# Substitutions in a minibinder against a HypC/HybG/HupF chaperone

The target is a bacterial hydrogenase formation chaperone of the HypC/HybG/HupF family.

Target sequence: MCLAIPAKVISVEGKLATVELAGTRAQARLDALGEEVRAGDWLLIHTGFAIRRLDPQDAQETLKLFDELFSSLEREDAG

Starting binder sequence: REEIKEKVKEKMHKILENVKKAHPKNKAVKKAVKIFKEMIDEAIDEVAEEVEEEGEEITDEELEERLMNAGNFYLALFFRMVKRILARN

Structure prediction before any mutation:
Amino acid sequence: MCLAIPAKVISVEGKLATVELAGTRAQARLDALGEEVRAGDWLLIHTGFAIRRLDPQDAQETLKLFDELFSSLEREDAG
Amino acid sequence: REEIKEKVKEKMHKILENVKKAHPKNKAVKKAVKIFKEMIDEAIDEVAEEVEEEGEEITDEELEERLMNAGNFYLALFFRMVKRILARN
Repeated sequence: MCLAIPAKVISVEGKLATVELAGTRAQARLDALGEEVRAGDWLLIHTGFAIRRLDPQDAQETLKLFDELFSSLEREDAG
Repeated sequence: REEIKEKVKEKMHKILENVKKAHPKNKAVKKAVKIFKEMIDEAIDEVAEEVEEEGEEITDEELEERLMNAGNFYLALFFRMVKRILARN
């Protein structure tokens, strides 16, 4: 069970993007992506590869679903 | 090799455990740590399998870098969750 994780592009150099989520930076490989990517774009990342560009709303909704999933697990414990 | 996978998993688990230890009374943090340990292990296993398919030309250092990078995406999500949990008080 591997999640595809949204992250925001900070910079792009060739086929490699530096991305960020929650203050944590990582590298995303763009080799399989058929689109141009710019700083400020959101990417869906799986196993270090960008598999799709996300518009900002889709990225936020994905992160919100993760937030809700983990919050529901917390509520399960508390009650 | 399997040794590198276990090394990276241990590093990631230690980071998660340190957060749990910093917030020992927070059940949500404790649960998040348990979940993310499992997700990180699976992600590391999947990336290691993909790298193996690329052949024997990758160095141990290169493998470790790729595994750490895969884990960093999950750490980012984990830290996002912890920040939200702690902001609630």

Nothing here is measured in a lab: every structure and every effect is a computed prediction.

## The edge near target Asp77 and the patch around target Ile5

Round 1 makes Lys31Arg in helix 2 of the starting binder, which is the initial reference. Lys31 rests on target Leu73, hydrogen bonds to its backbone and forms a salt bridge with target Asp77. The substitution appears to have no effect on predicted binding and is not kept. Arg31 makes no lasting target contact, which suggests that the lysine's interactions contribute little here.

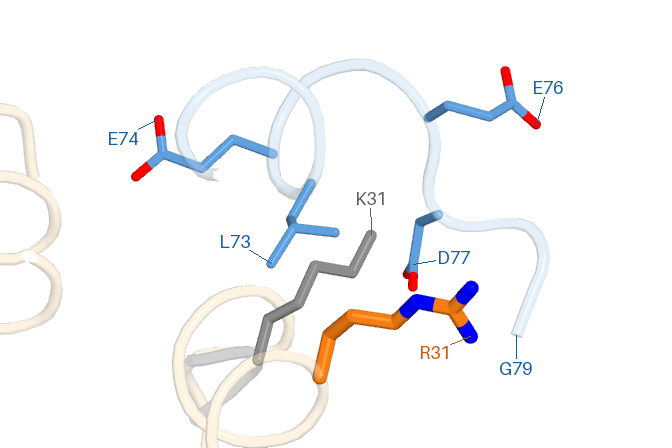
Lys31Arg near target Leu73, Glu74 and Asp77, with the old side chain gray, the new one orange and target residues blue. Here and below, any dashes link polar atoms that lie close in one sampled model; the description keeps to bonds found in a majority of the models.

Round 2 pairs Tyr74Trp with Arg88Lys in helix 3. Tyr74 lies against target Leu3 and Ile5 and hydrogen bonds to the Leu3 backbone, while Arg88 forms a salt bridge with target Glu74. Binding is expected to fall, and the reference stands. The variant cannot be placed reliably on the target. Lysine keeps the charge, so the bulkier, hydroxyl-free tryptophan is the likelier cause, though it is not tested alone.

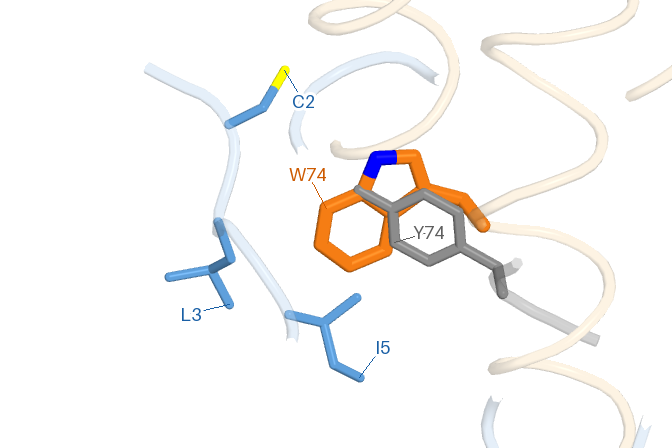
Tyr74Trp beside target Cys2, Leu3 and Ile5.

Round 3 combines Lys31Glu, Tyr74Val and Ala76Trp. On the target, Lys31 meets Leu73 and Asp77, Tyr74 meets Leu3 and Ile5, and Ala76 meets Leu21 and Thr24. The predicted consequence for complex formation is a loss, so the set is dropped. No dependable arrangement emerges. Charge repulsion at binder position 31, a missing ring at 74 and crowding at 76 could each contribute.

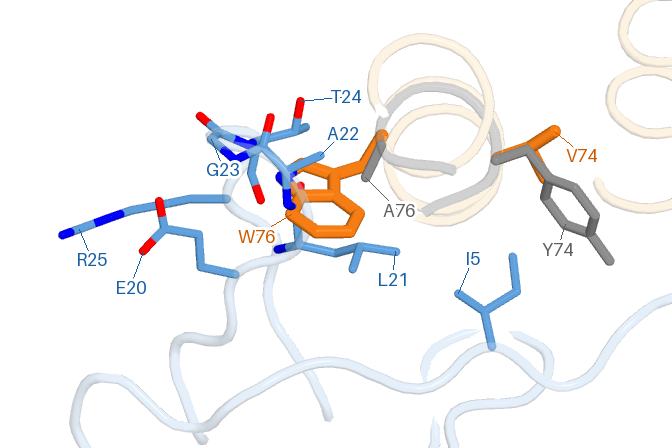
Ala76Trp and Tyr74Val, overlaid on the reference pose, with target Ile5, Leu21 and Thr24.

## The hydrophobic surface around target Val19 and Leu21

Round 4 makes Phe73Leu. The binder's phenylalanine covers target Val19, Ala26, Gln27 and Ile45, all in strands. Predicted affinity is about level with the reference, and Phe73 stays. Leucine reaches only target Ala26 and Ile45. Elsewhere, binder Lys31 loses its salt bridge and binder Met39 leaves target Phe70. A smaller hydrophobic side chain seems adequate at this site.

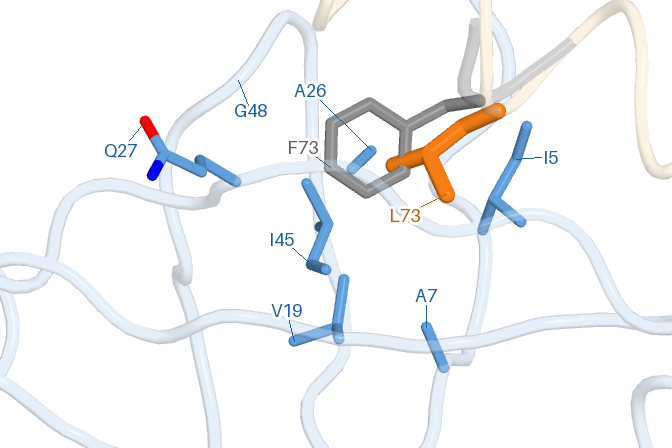
Phe73Leu among target Val19, Ala26, Gln27 and Ile45.

Round 5 brings together Glu42Lys, Glu46Pro and Phe73Trp. Glu42 hydrogen bonds to the backbone of target Met1, Glu46 touches target Cys2 and Thr47, and Phe73 covers the target strands. The modeled complex is destabilized, and none of them is kept. The binder's placement becomes uncertain. Proline may disturb helix 2, but its effect cannot be separated from the charge reversal or the larger ring.

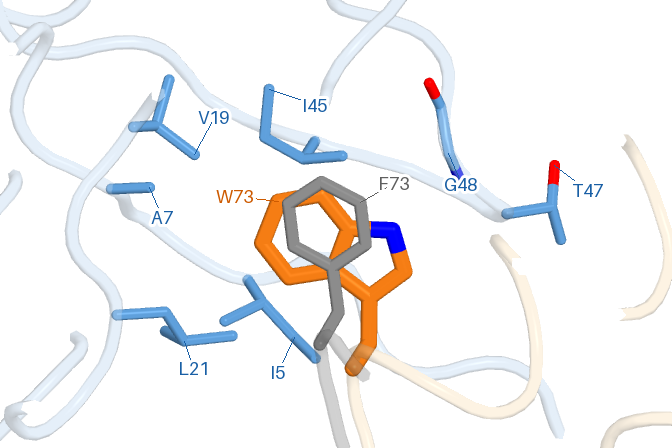
Phe73Trp near target Ile5, Val19, Leu21 and Ile45.

Round 6 makes Leu77Trp. Leu77 nestles among target Ile5, Leu21 and Phe66. The substitution is predicted to impair binding and is set aside. There is no trustworthy structure to inspect, but since both side chains are hydrophobic, the likely problem is a rigid double ring too large for the space leucine fills.

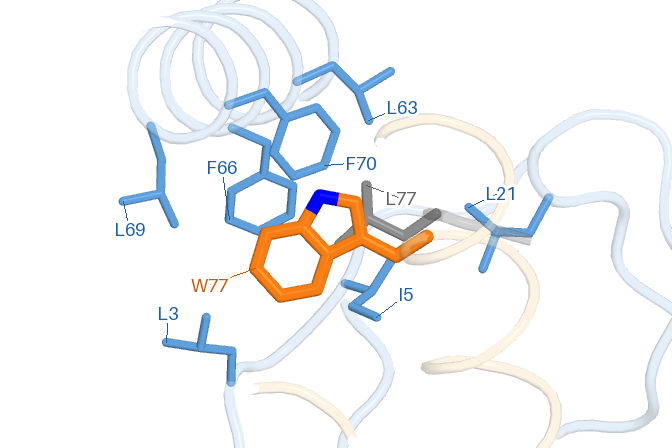
Leu77Trp among target Ile5, Leu21, Phe66 and Phe70.

Round 7 combines Tyr74Ile, Leu77Gln and Lys83Arg. Tyr74 and Leu77 share the patch around target Ile5, whereas Lys83 only grazes target Ala22. Binding is expected to fall, so the reference is unchanged. The new contacts are unresolved. Losing the tyrosine's hydrogen bond and putting a polar amide among nonpolar groups are both plausible costs.

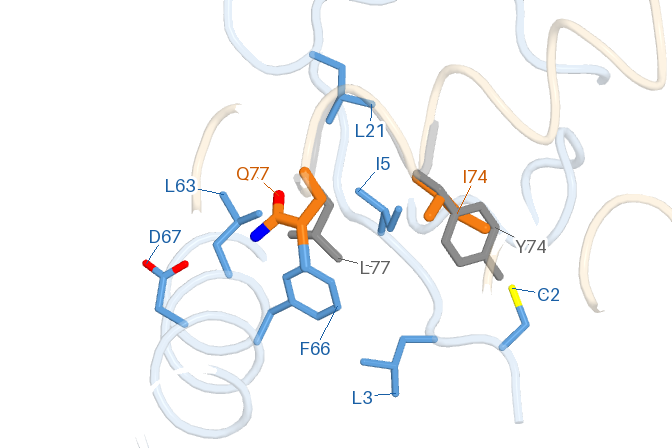
Leu77Gln and Tyr74Ile with target Leu3, Ile5, Leu21 and Phe66.

## The target strand from Thr24 to Gln27

Round 8 pairs Lys27Glu with Asn69Ser. Binder Lys27 has no regular partner on the target, while Asn69 touches target Gln27 and hydrogen bonds to its backbone. The computed result is a loss in complex formation, and the pair is discarded. No clear binding geometry appears. Serine may be too short to reach that backbone, although an indirect effect of the charge reversal is also possible.

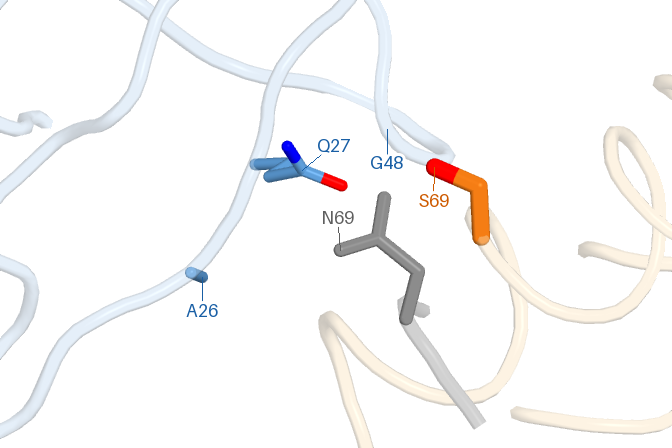
Asn69Ser beside target Ala26, Gln27 and Gly48.

Round 9 makes Asn69Phe and Met81Phe. Asn69 bonds to target Gln27, and Met81 leans on Asp67 and Phe70 in the target helix. The variant loses predicted affinity and is not retained. Its position on the target is unsettled. Phenylalanine cannot supply asparagine's hydrogen bond, and either new ring might fit poorly.

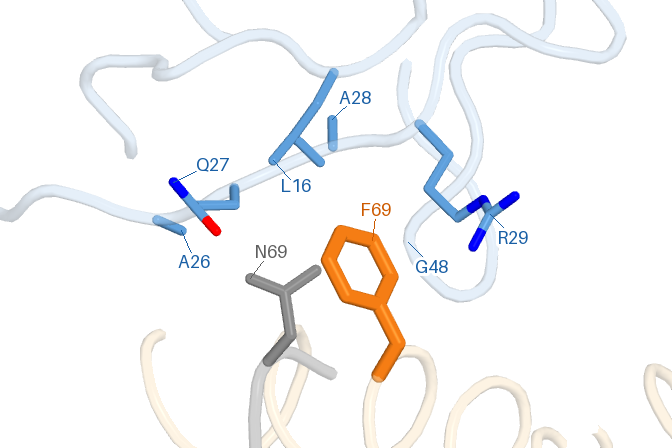
Asn69Phe near target Ala26, Gln27, Ala28 and Arg29.

Round 10 pairs Ala76Met with Leu77Asp. Ala76 faces target Leu21 and Thr24, and Leu77 faces target Ile5, Leu21 and Phe66. When the pair is modeled, the complex is destabilized, so the reference stays. No reliable contacts can be read. Burying a carboxylate in a hydrophobic patch is probably costly, and methionine may add crowding.

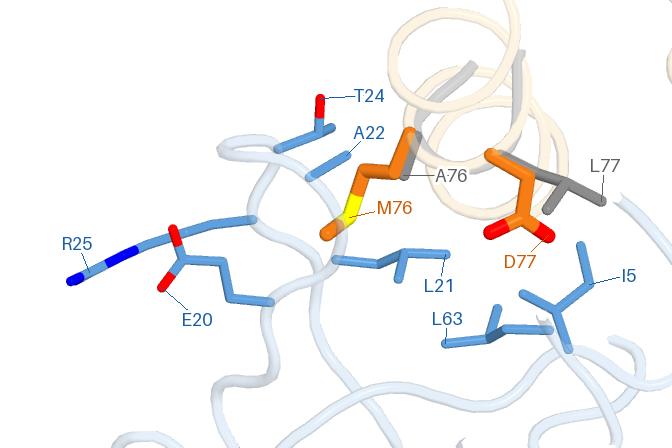
Leu77Asp and Ala76Met, overlaid on the reference pose, with target Ile5, Leu21 and Thr24.

Round 11 combines Ala48Val, Asn72Leu and Ala76Gly. Ala48 has no consistent target contact, Asn72 brushes target Thr24, Arg25 and Ala26, and Ala76 rests on target Leu21 and Thr24. The set appears to impair predicted binding and is dropped. The complex is too poorly defined for contacts to explain why. Valine and glycine both favor helices less than alanine does, but no single substitution can be blamed.

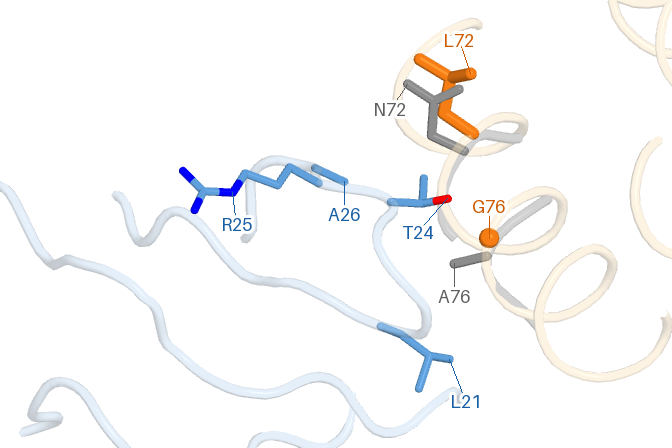
Ala76Gly and Asn72Leu, overlaid on the reference pose, with target Leu21, Thr24, Arg25 and Ala26.

## The target helix from Leu63 to Glu74

Round 12 makes Ile35Met in helix 2. Ile35 lies against target Phe70 and Leu73. Binding is expected to rise, and this variant becomes the reference. Met35 keeps both partners, and binder Leu77 now also reaches target Phe70. Meanwhile, binder Lys31 lets go of target Leu73, and binder Met39 of target Leu3. The flexible, unbranched methionine may let the helices settle together more comfortably.

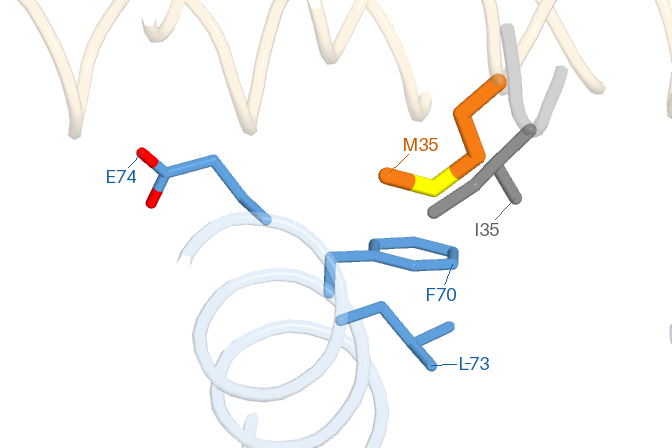
Ile35Met beside target Phe70, Leu73 and Glu74.

Round 13 applies Lys31Gln, Glu54Ala and Arg80Val to the Met35 reference. Lys31 now touches target Glu74, Glu54 has no persistent target contact, and Arg80 lies on target Leu63 while forming a salt bridge with target Asp67. The predicted consequence is a large loss in complex formation, and the set is rejected. No credible placement remains. Removing positive charges opposite an acidic target helix may be part of the reason.

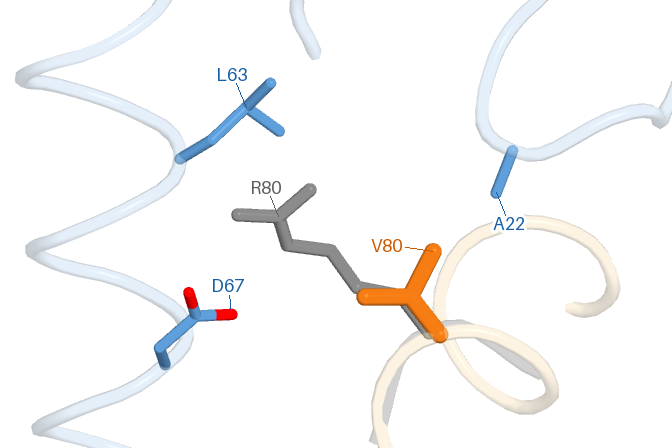
Arg80Val, overlaid on the reference pose, with target Ala22, Leu63 and Asp67.

Round 14 combines Arg66Asp, Ala76Leu and Arg80Asn. Arg66 sits near the similarly charged target Arg29, Ala76 meets target Leu21 and Thr24, and Arg80 pairs with target Asp67. Predicted affinity drops sharply, and the reference holds. The binding geometry is uncertain. Any relief of repulsion at binder position 66 seems outweighed, perhaps by bulk at 76 or the missing charge at 80.

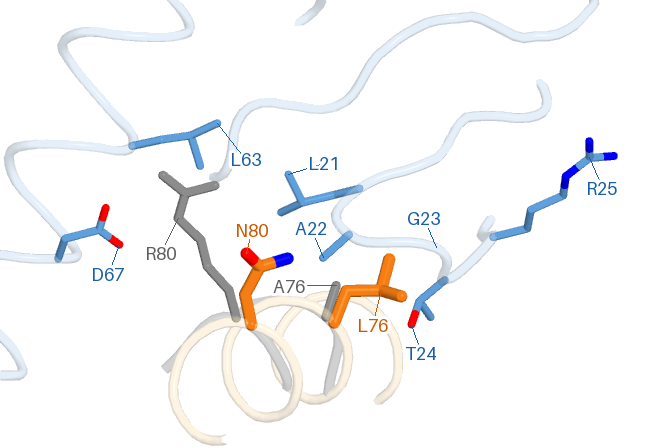
Ala76Leu and Arg80Asn, overlaid on the reference pose, with target Leu21, Thr24, Leu63 and Asp67.

Round 15 pairs Phe36Met with Leu77Trp. Both original residues touch target Phe70, and Leu77 also meets target Ile5, Leu21 and Phe66. The modeled complex is strongly destabilized, so neither is kept. The binder finds no well-defined seat. Given round 6, an oversized tryptophan is a likely contributor, and the effect of Phe36Met remains unknown.

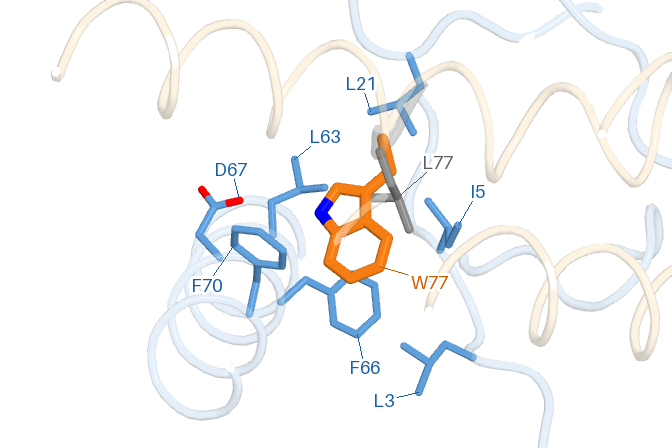
Leu77Trp with target Ile5, Leu21, Phe66 and Phe70.

## The target's N-terminus and the rim of the interface

Round 16 makes Glu42Asp. In the reference, Glu42 hydrogen bonds to the backbone of target Met1. The substitution is predicted to impair binding, so glutamate stays. Asp42 loses that bond and only skims target Cys2. With the charge unchanged, shorter reach is the probable explanation.

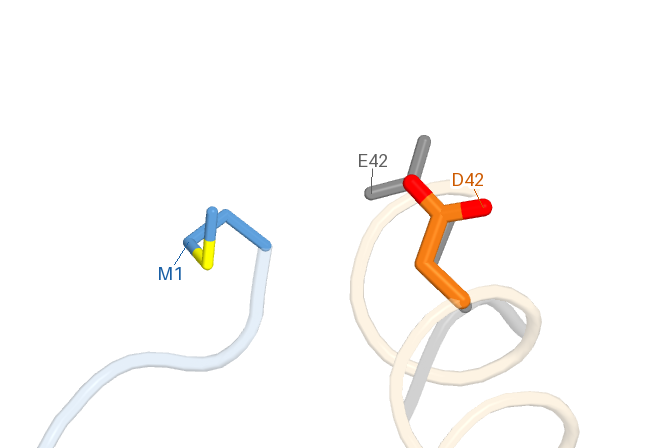
Glu42Asp next to target Met1.

Round 17 pairs Ala28Gln with Arg80Ser. Binder Ala28 touches target Glu74, and Arg80 engages target Leu63 and Asp67. Binding is expected to fall, and the pair is not adopted. The binder shifts: Gln28 meets target Glu74 and Asp77, with a backbone hydrogen bond to the latter, and Ser80 bonds to the backbone of target Ala22. Helix 2 gains contacts with target Leu3, Thr47 and Phe49, but its Phe36 and Met39 leave target Phe70. The new contacts apparently do not repay the lost packing and salt bridge.

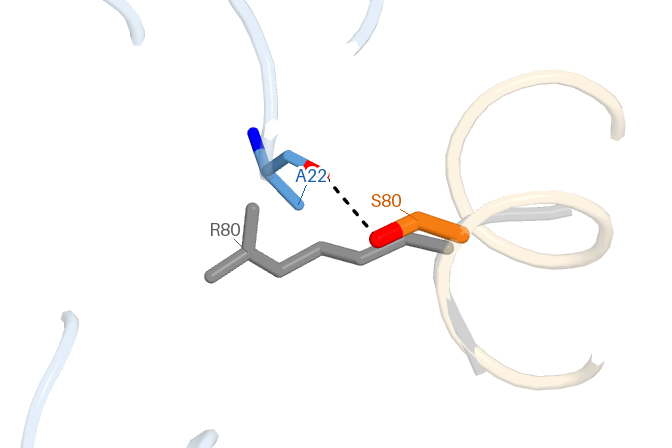
Arg80Ser near target Ala22, with the reference binder overlaid on the new pose.

Round 18 combines Lys31Arg, Asn72Leu and Phe79Arg. Lys31 touches target Glu74, Asn72 lightly brushes target Thr24 through Ala26, and Phe79 just reaches target Thr24. The computed consequence is a gain in complex formation, and all three join Met35 in the reference. Arg31 forms a salt bridge with target Glu74 and lies along target Asp77 and Ala78. Leu72 rests on target Thr24 and Ala26, and Arg79 hydrogen bonds to that threonine. Firmer contact on both flanks may explain the gain. No member earns sole credit: Lys31Arg is neutral in round 1, and Asn72Leu belongs to a losing set in round 11.

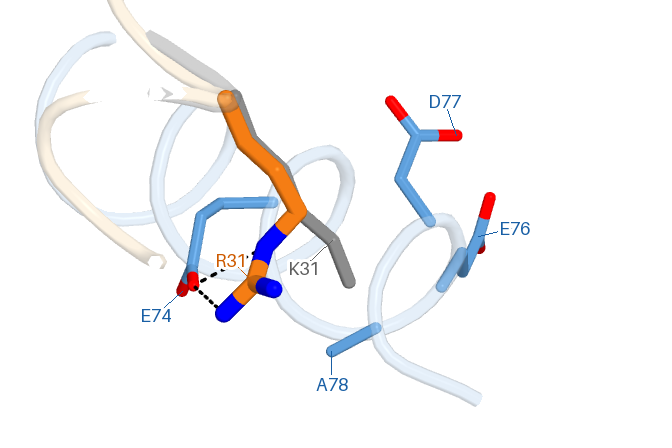
Lys31Arg with target Glu74, Asp77 and Ala78.

Round 19 pairs Ala43Val with Ala76Gly. Ala43 scarcely reaches target Cys2, while Ala76 sits against target Leu21 and Thr24. The variant gains predicted affinity and becomes the reference. Val43 fits against target Cys2 and Thr47, and Gly76 only grazes target Leu21, Ala22 and Thr24. Binder Arg31 adds a hydrogen bond to the backbone of target Glu74, and binder Phe73 reaches target Ala28. Valine may fill a gap while glycine lets helix 3 adjust, but Ala76Gly also appears in round 11, so its own contribution is unclear.

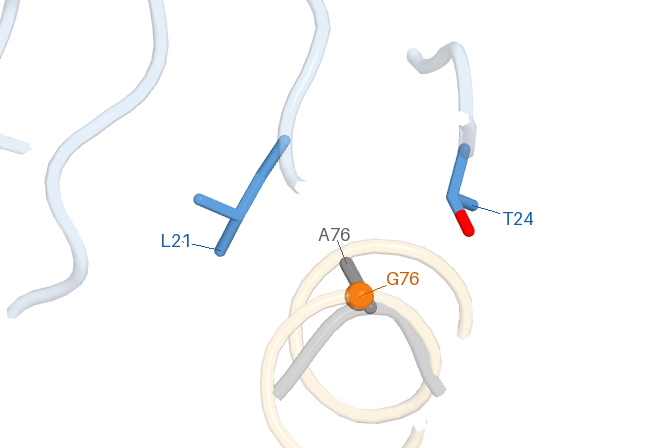
Ala76Gly beside target Leu21 and Thr24.

## The interface as a whole

The best design is the round 19 variant, which carries Lys31Arg, Ile35Met, Ala43Val, Asn72Leu, Ala76Gly and Phe79Arg. Its predicted binding is far better than that of the starting binder, and its interface is modeled with confidence.

Final binder sequence: REEIKEKVKEKMHKILENVKKAHPKNKAVKRAVKMFKEMIDEVIDEVAEEVEEEGEEITDEELEERLMNAGLFYLGLFRRMVKRILARN

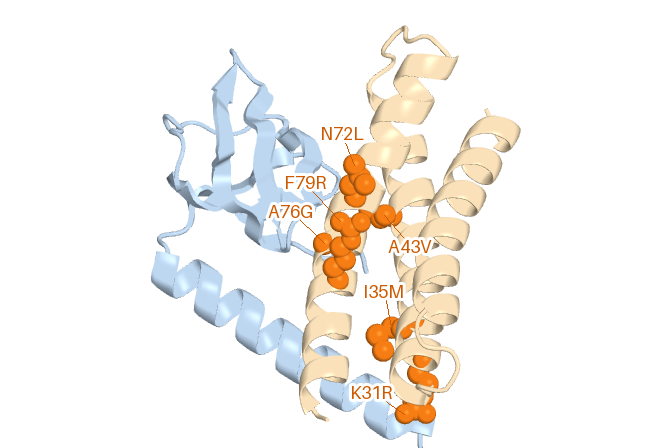
The final complex, with the target pale blue, the binder pale orange and side chains that differ from the start as orange spheres.

The predictions favor a closely fitted hydrophobic center on binder helix 3. Leu77 sits among target Ile5, Leu21, Phe66 and Phe70, Tyr74 combines packing with a hydrogen bond to the backbone of target Leu3, and position 73 accepts phenylalanine or leucine. From helix 2, Met35, Phe36 and Met39 gather around target Phe70, with Ile35Met the only gain traced to a single substitution.

Around that center, the predictions favor long, positive side chains facing the acidic target helix: Arg80 and Arg84 for target Asp67, and Arg31 and Arg88 for target Glu74. Along the target strand, they favor binder Asn69 for its hydrogen bond, a small residue at 76, and the Leu72 and Arg79 that arrive with Arg31. Near target Cys2 and Thr47, the preferred design has a compact hydrophobic Val43, introduced together with Gly76.

The clearest things to avoid in the binder are tryptophan at 77 and shortening Glu42 to aspartate, each unfavorable on its own. On the weaker evidence of combined substitutions, the predictions also disfavor polar residues at 77, bulk at 76, proline within helix 2, and replacing Asn69, Tyr74 or Arg80.